# Fitting a helical minibinder to a cupin surface

The site on this bacterial cupin poses a problem of mixed chemistry. Its strands set methionine, valine and leucine among acidic and basic side chains, while the surrounding loops expose backbone groups and aromatic rings. A binder has to cover the nonpolar patches without stranding the polar groups beside them.

Target sequence: MGEIQLPPIVNLKDIEFTLQQQGEHYEAQSAKLGKRLGSRKLGSQLVIVPPGKKAWPYHAHFVNEEMFFILAGQGMIRMHDKEYLLSSGDLISIPPGPEYAHQIVNASQDEDLTYLAISTMEEPDIILYPDYNRISVIAGTPPGGESEGRTLHFTTSLDNHQEDWQGDE

Starting binder, 73 residues: MLKYLQFTERELGKMPKEQVEKMIRNHKNMIKIYEEELRDDKELTEEYRAFARRFIRELKEDIKILERVAKKL

Structure prediction before any mutation:
């Protein structure tokens, strides 16, 4: 009765999903694959978005790069004032930078959207949320990484800009 | 030419009818998504709201073209 060393190989049909949900418009099942696969510089997760939902808000990473591969269904990606149809087999590249804000939406009435999300796992990172005029800073662990080791996760409105310090107030 | 998907009517006329009908259903569902979001989400910026209203208008324009093409197929 020894511990079995699993190969760094997983079939997507064999993974366990976690439900993520916020409000009425954000819903997905996702499975983070990096720990199971032993990856160190890349994160990966499988995402299933039900009809009419989205998994994350429109956002950009300043540091990390993302790629998405559409496995099944149809959706839409909103990116830099344009909207693109997504279908099975599409590969999408999202470089770092505020100009590469993006959001994937399942626009189908009756089919799930399934995609693989791959990213670099750099920290610290800055995440811009243009639809809400918000910004997040994450350090200690990368975005989507473990809460253990996280040294900063701070989100605020860009409307809250302050001077670096006050002189006479 | 469609505003969202940038197909011309000529290109659409060469597609299977079912594909054009699916485009119509998906355009309608996108309109619903954005209309519900505009109604429900109070924290969205006015810049986003302007984008969403414009996109809804464009989707409605596309639907008129798609429905016309679908009738011919």
């Amino acid at each position: 009765m020894g511990e079995i060393q699993l190969p760094p190989i997983v079939n997507l049909k064999d993974i366990e999903f976690t439900l993520q949900q916020q409000g009425e418009h954000y819903e997905a099942q996702s499975a983070k694959l990096g720990k199971r696969l032993g990856s160190r510089k890349l994160g990966s997760q499988l995402v299933i978005v039900p009809p009419g939902k989205k998994a994350w808000p429109y956002h950009a990473h300043f540091v990390n790069e993302e790629m998405f591969f559409i496995l099944a269904g149809q959706g839409m990606i909103r990116m830099h004032d344009k909207e693109y149809l997504l279908s099975s087999g599409d590969l999408i590249s999202i470089p770092p930078g505020p100009e590469y804000a993006h959001q994937i939406v399942n626009a189908s009435q009756d089919e799930d959207l399934t995609y693989l999300a791959i990213s670099t796992m750099e920290e610290p990172d800055i995440i811009l949320y243009p639809d809400y005029n918000r910004i997040s800073v994450i350090a200690g662990t990368p975005p989507g990484g473990e809460s253990e080791g996280r040294t900063l996760h701070f989100t605020t409105s860009l409307d809250n800009h302050q001077e670096d310090w006050q002189g006479d107030e | 030419m469609l505003k969202y998907l940038q197909f011309t009517e000529r290109e659409l006329g060469k597609m299977p009818k079912e594909q054009v009908e699916k485009m119509i259903r998906n355009h309608k569902n996108m309109i619903k998504i954005y209309e519900e979001e505009l109604r429900d989400d109070k924290e969205l910026t006015e810049e986003y709201r302007a984008f969403a209203r414009r996109f809804i208008r464009e989707l409605k324009e596309d639907i008129k073209i798609l429905e016309r093409v679908a009738k011919k197929l």

All structures here are computed, and every gain, loss or tie is a computational estimate rather than a measurement. Each variant is built on the current lead, the best design so far, and compared with it. Replacements are always in the binder.

## Helix 3 and the charged strands

Under F51->E + L59->Y, both in helix 3, the interface is predicted to become stronger. F51 lies against the target's R78 and E83, whereas E51 only grazes that area. L59 has no steady partner, but Y59 rests on the target's M76 and E83 and hydrogen bonds to the latter. Tyrosine plausibly suits a spot where sulfur and carboxylate sit together, though the two replacements are not tested apart. Both enter the current lead.

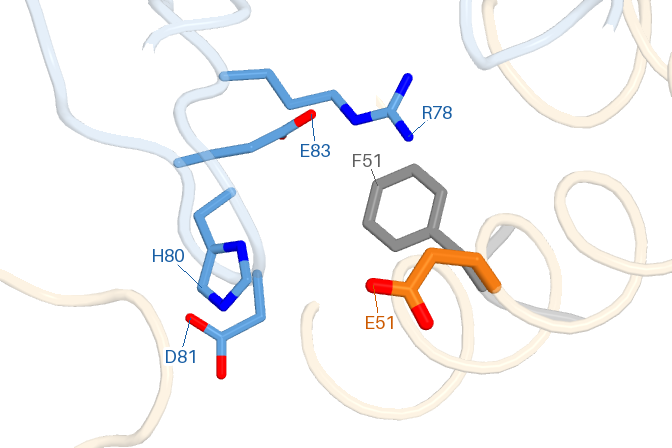
F51->E beside the target's R78, H80, D81 and E83, with the old side chain gray, the new one orange and target residues blue. In every panel, a dashed line is a polar contact in that particular model; the description keeps to bonds found in a majority of the models.

E51->R probably makes no difference to predicted binding. Unlike the loosely engaged glutamate, arginine forms a salt bridge with the target's D81, but it also brings positive charge near the target's R78. Attraction and repulsion may cancel, and E51 stays.

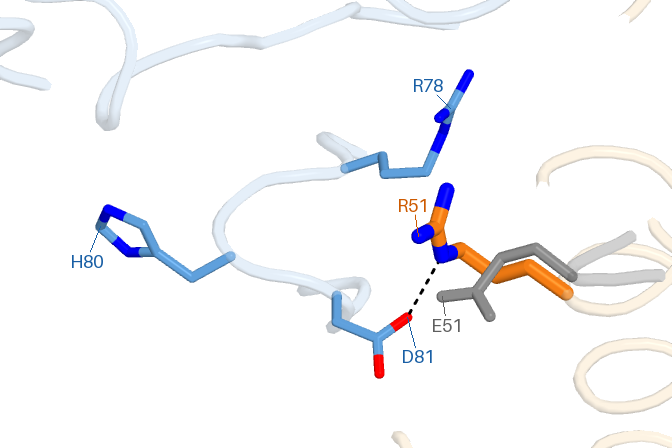
E51->R with the target's R78, H80 and D81.

## Helix 2 and its surroundings

Note that I33->Q, in helix 2, is expected to leave the complex about as stable as before. Isoleucine touches the target's G52 and V105. Glutamine keeps G52 and exchanges the valine contact for a hydrogen bond to the backbone of the target's N106. This looks like an even trade, and I33 is retained.

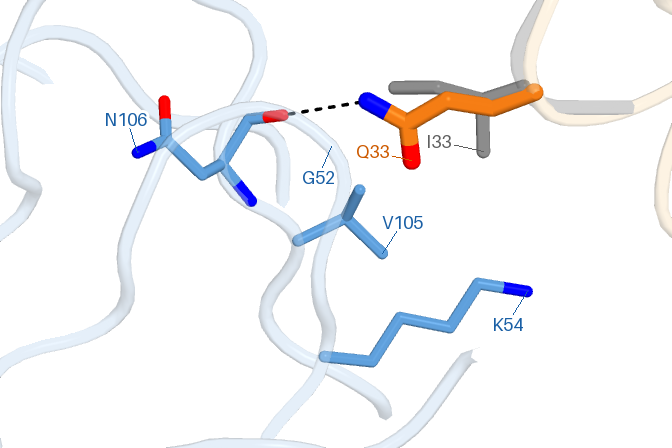
I33->Q with the target's G52, K54, V105 and N106.

With N29->Q, modelled binding improves over the current lead. Asparagine hydrogen bonds to the target's backbone at A107 and S108 and touches Q109. Glutamine keeps the S108 bond and lies along that whole stretch of loop, while the binder's F55 gains contact with the target's E83. The extra methylene may let the amide cover more surface while staying anchored. Q29 is carried forward.

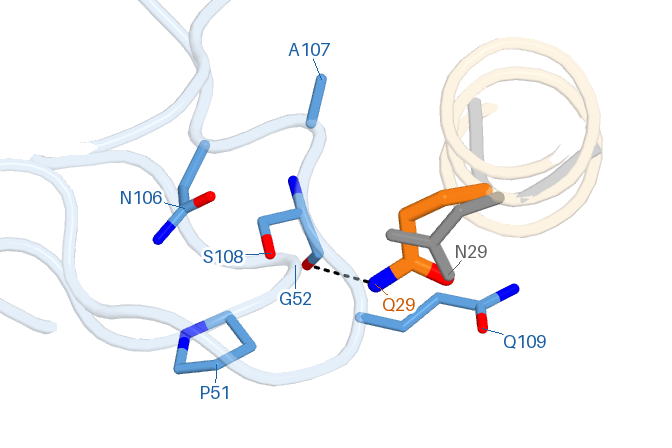
N29->Q with the target's P51, G52 and N106 through Q109.

Introduced into helix 2, Y34->W is a setback for predicted binding. Tyrosine leans on the target's E83 and hydrogen bonds to it. Tryptophan does both and also reaches the target's M76, so the contacts do not explain the decline. Y34 stays.

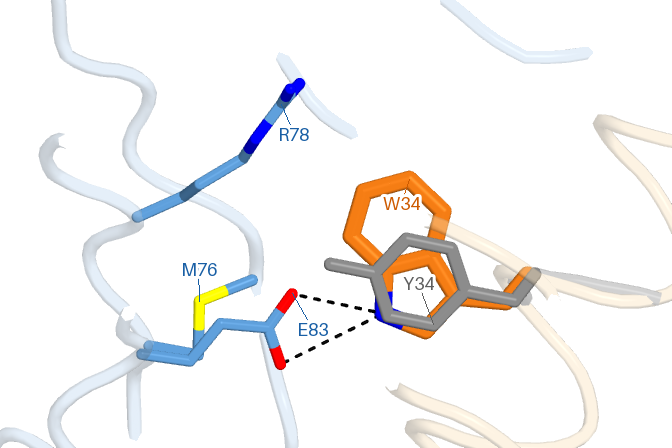
Y34->W with the target's M76, R78 and E83.

## The N-terminal loop and helix side chains

In silico, the Q6->F + Y48->K variant's affinity declines relative to the current lead. In the binder's N-terminal loop, F6 settles on the target's Y84, which Q6 only brushes. In helix 3, K48 keeps tyrosine's contacts with the target's R78 and D131 but puts a positive charge beside that arginine. Repulsion is a plausible cause, though neither replacement is isolated. Neither is kept.

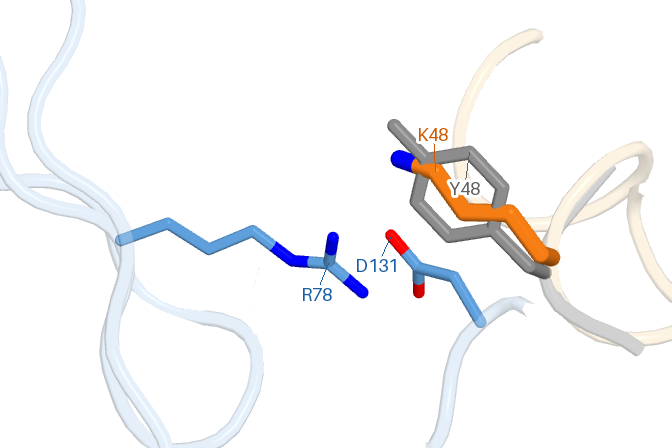
Y48->K with the target's R78 and D131.

Under N26->H + E37->R, both in helix 2, the interface is predicted to become far weaker. In the current lead, N26 touches the target's A107 and E37 forms a salt bridge with the target's K54. The variant cannot be placed reliably on the target, so its contacts are unknown. Reversing a charge opposite lysine could be costly, but histidine may contribute too. The pair is dropped.

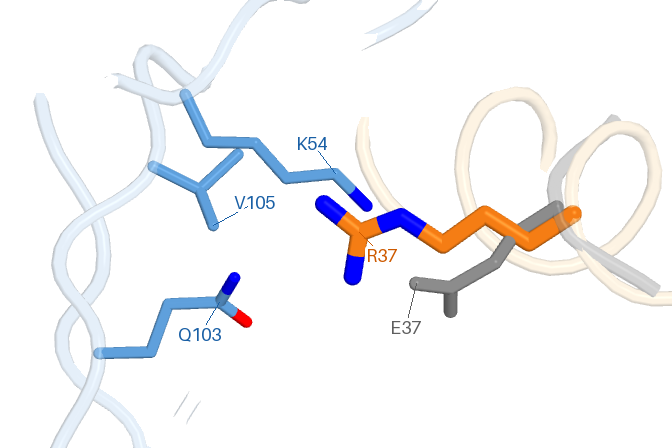
E37->R with the target's K54, Q103 and V105, the variant being laid onto the earlier design's pose.

L5->Q + M30->Y probably impairs binding, by a large computed margin. Q5 still touches the target's L85, now offering an amide to a nonpolar partner. In helix 2, Y30 keeps methionine's contacts with the target's M76, V105 and A107 and adds a hydrogen bond to E83. Elsewhere, the binder's Q29, R54 and F55 lose contacts, suggesting that the rigid ring may shift the fit. Both replacements are discarded.

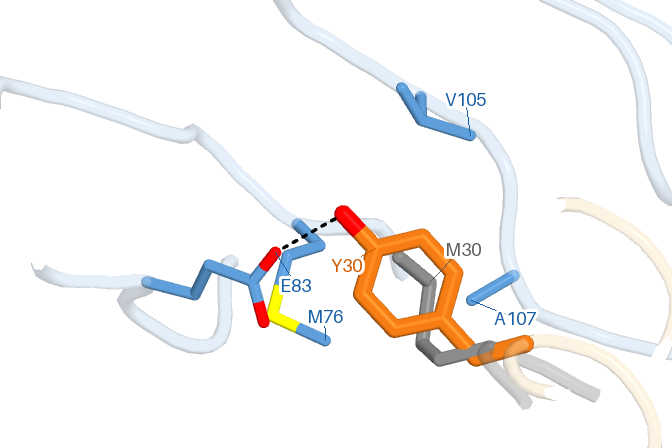
M30->Y with the target's M76, E83, V105 and A107.

Note that Y34->N + R54->H is expected to weaken the complex. The short asparagine scarcely reaches the target's E83, giving up tyrosine's hydrogen bond. In helix 3, H54 loses arginine's bond to the backbone of the target's D81 and finds no steady substitute. Either loss of reach could matter, and the current lead stands.

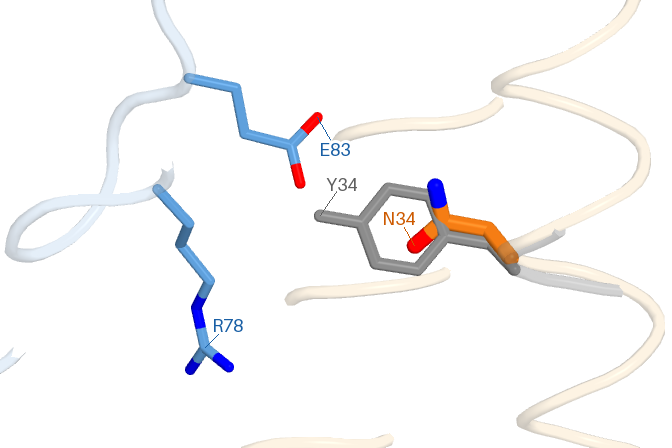
Y34->N with the target's R78 and E83.

## Helix 2 and the connecting loop

With M30->F + L44->F, modelled binding deteriorates sharply. F30 meets the same nonpolar patch as methionine. In the loop between helices 2 and 3, F44 adds the target's D131 to leucine's contact with Y132. However, the binder's K22, Q29 and I33 each lose a contact. A second ring at position 30 thus accompanies a large drop, hinting that methionine's flexibility matters, although both variants carry another replacement. This pair is rejected.

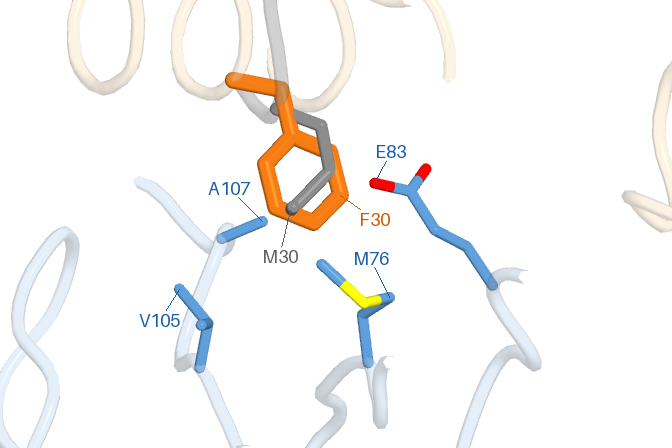
M30->F with the target's M76, E83, V105 and A107.

Introduced together, Q29->Y + L44->Y are a predicted setback for binding. Y29 covers the target's G52 and A107 through Q109 but lacks glutamine's backbone hydrogen bond. Y44, like F44, extends to the target's D131, and the binder's D40 loses its hold on the target's H25. The missing bonds or the bulkier loop residue could be responsible. Neither tyrosine is adopted.

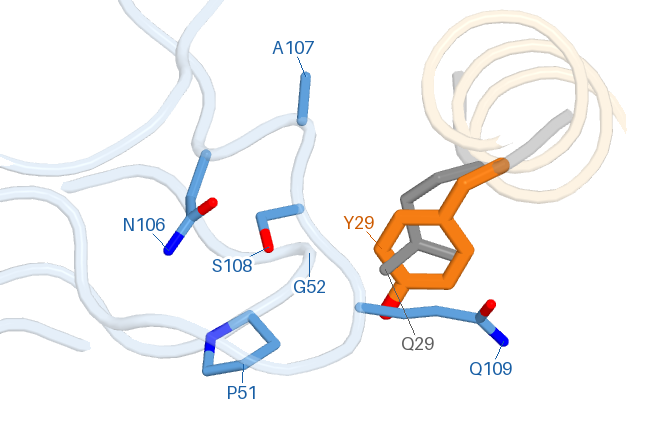
Q29->Y with the target's P51, G52 and N106 through Q109.

In silico, the T45->Y variant's affinity is on par with the current lead. Both side chains touch the target's Y132, and the backbone-to-backbone hydrogen bond with its D131 survives. Tyrosine adds a hydrogen bond to the target's N133 without evident benefit, so this loop position may work mainly through its backbone. T45 remains.

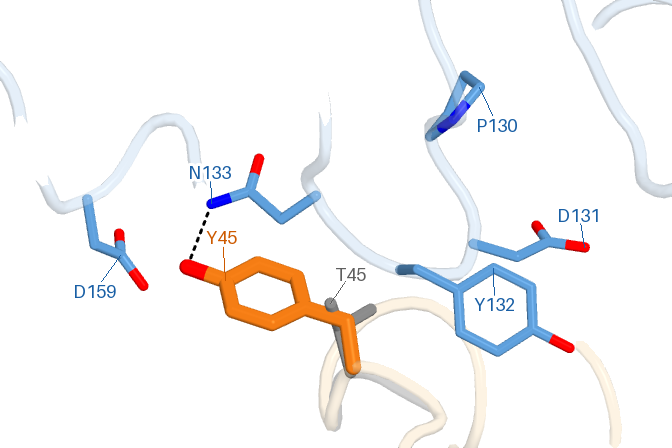
T45->Y with the target's P130, D131, Y132, N133 and D159.

Under Q29->N + L44->T, the predicted interface becomes neither stronger nor weaker. N29 recovers its original bonds to the target's backbone, and T44 touches the target's Y132 as leucine does. Since glutamine was favored earlier, either threonine compensates or that advantage is modest. The current lead keeps Q29 and L44.

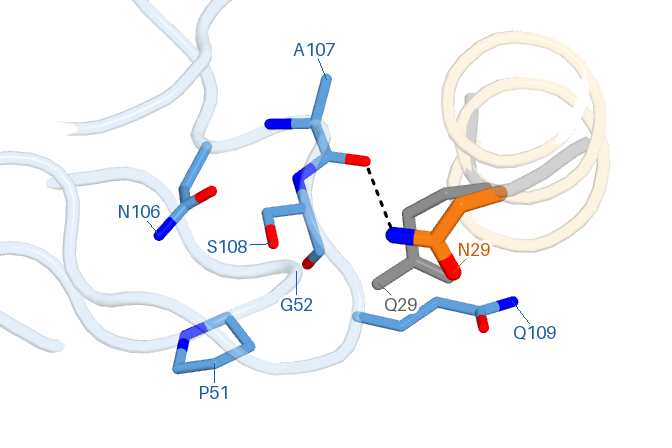
Q29->N with the target's P51, G52 and N106 through Q109.

## Around the target's E83 and Y132

Y4->H, in the N-terminal loop, probably improves binding, according to the model. Tyrosine makes only glancing contact with the target's E83, whereas histidine sits against it and forms a hydrogen bond. The smaller ring may place its donor better, apparently outweighing a new approach of the binder's D40 to the target's like-charged E24. H4 joins the current lead.

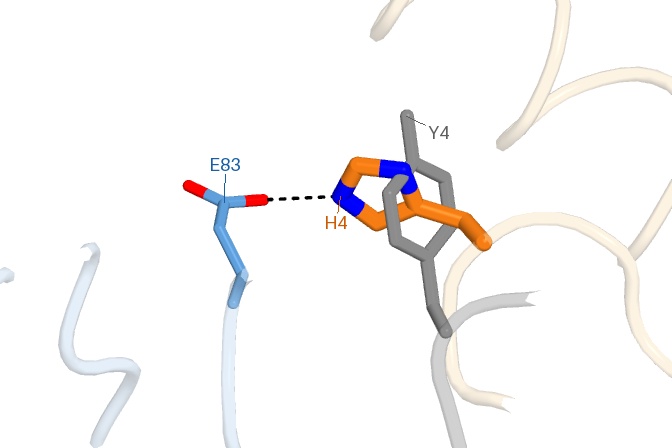
Y4->H with the target's E83.

Note that Y34->L + D41->P is expected to weaken the complex greatly. Y34 hydrogen bonds to the target's E83, and D41, in the connecting loop, to its Y132. Neither leucine nor proline has a side chain able to do this, and neither keeps a steady contact. The binder's E43 also slips off Y132. Losing both anchors may explain the large drop, and the pair is set aside.

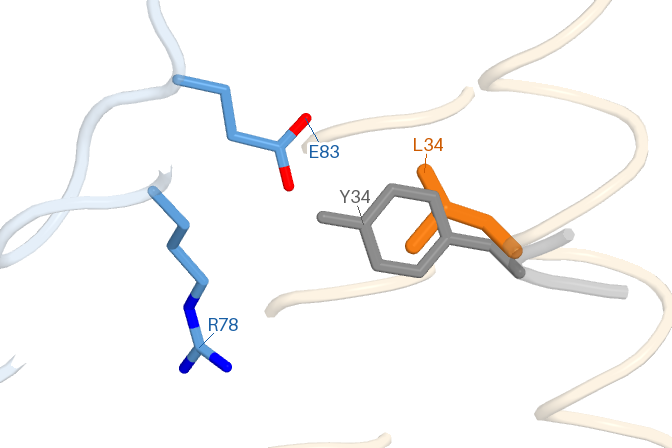
Y34->L with the target's R78 and E83.

## What the surface asks of a binder

The best design carries Y4->H + N29->Q + F51->E + L59->Y. It is predicted to bind far better than the start, with a confidently modelled interface.

Final sequence: MLKHLQFTERELGKMPKEQVEKMIRNHKQMIKIYEEELRDDKELTEEYRAEARRFIREYKEDIKILERVAKKL

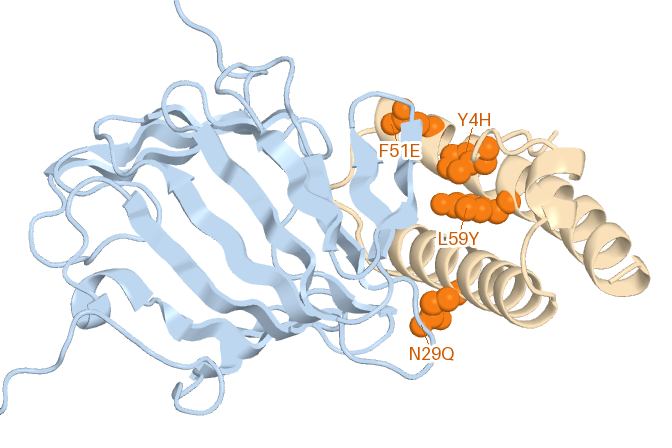
The final complex, with the target pale blue, the binder pale orange and side chains that differ from the start shown as orange spheres.

The predictions favor surrounding the target's E83 with hydrogen-bonding rings, here the binder's H4, Y34 and Y59. Over the target's M76, V105, A107 and L85, they favor nonaromatic, nonpolar side chains such as L5, M30 and I33, though glutamine is tolerated at 33. Binder position 29 suits an amide that bonds to the target's loop backbone, with a tentative preference for glutamine.

In the final model, the binder's E37 pairs with the target's K54, E43 with R134 and E51 with R78, although position 51 also accepts arginine. The binder's Y48 and F55 lie against that same R78, while D41 and the backbone of T45 hold the target's Y132 and D131.

The predictions disfavor tryptophan at binder position 34. With less certainty, because these replacements come in pairs, they also disfavor rings at 30 and 44, positive charge at 37 and 48, and side chains at 29, 34, 41 and 54 that give up a hydrogen bond. Extra contact alone does not reliably improve predicted binding to this target.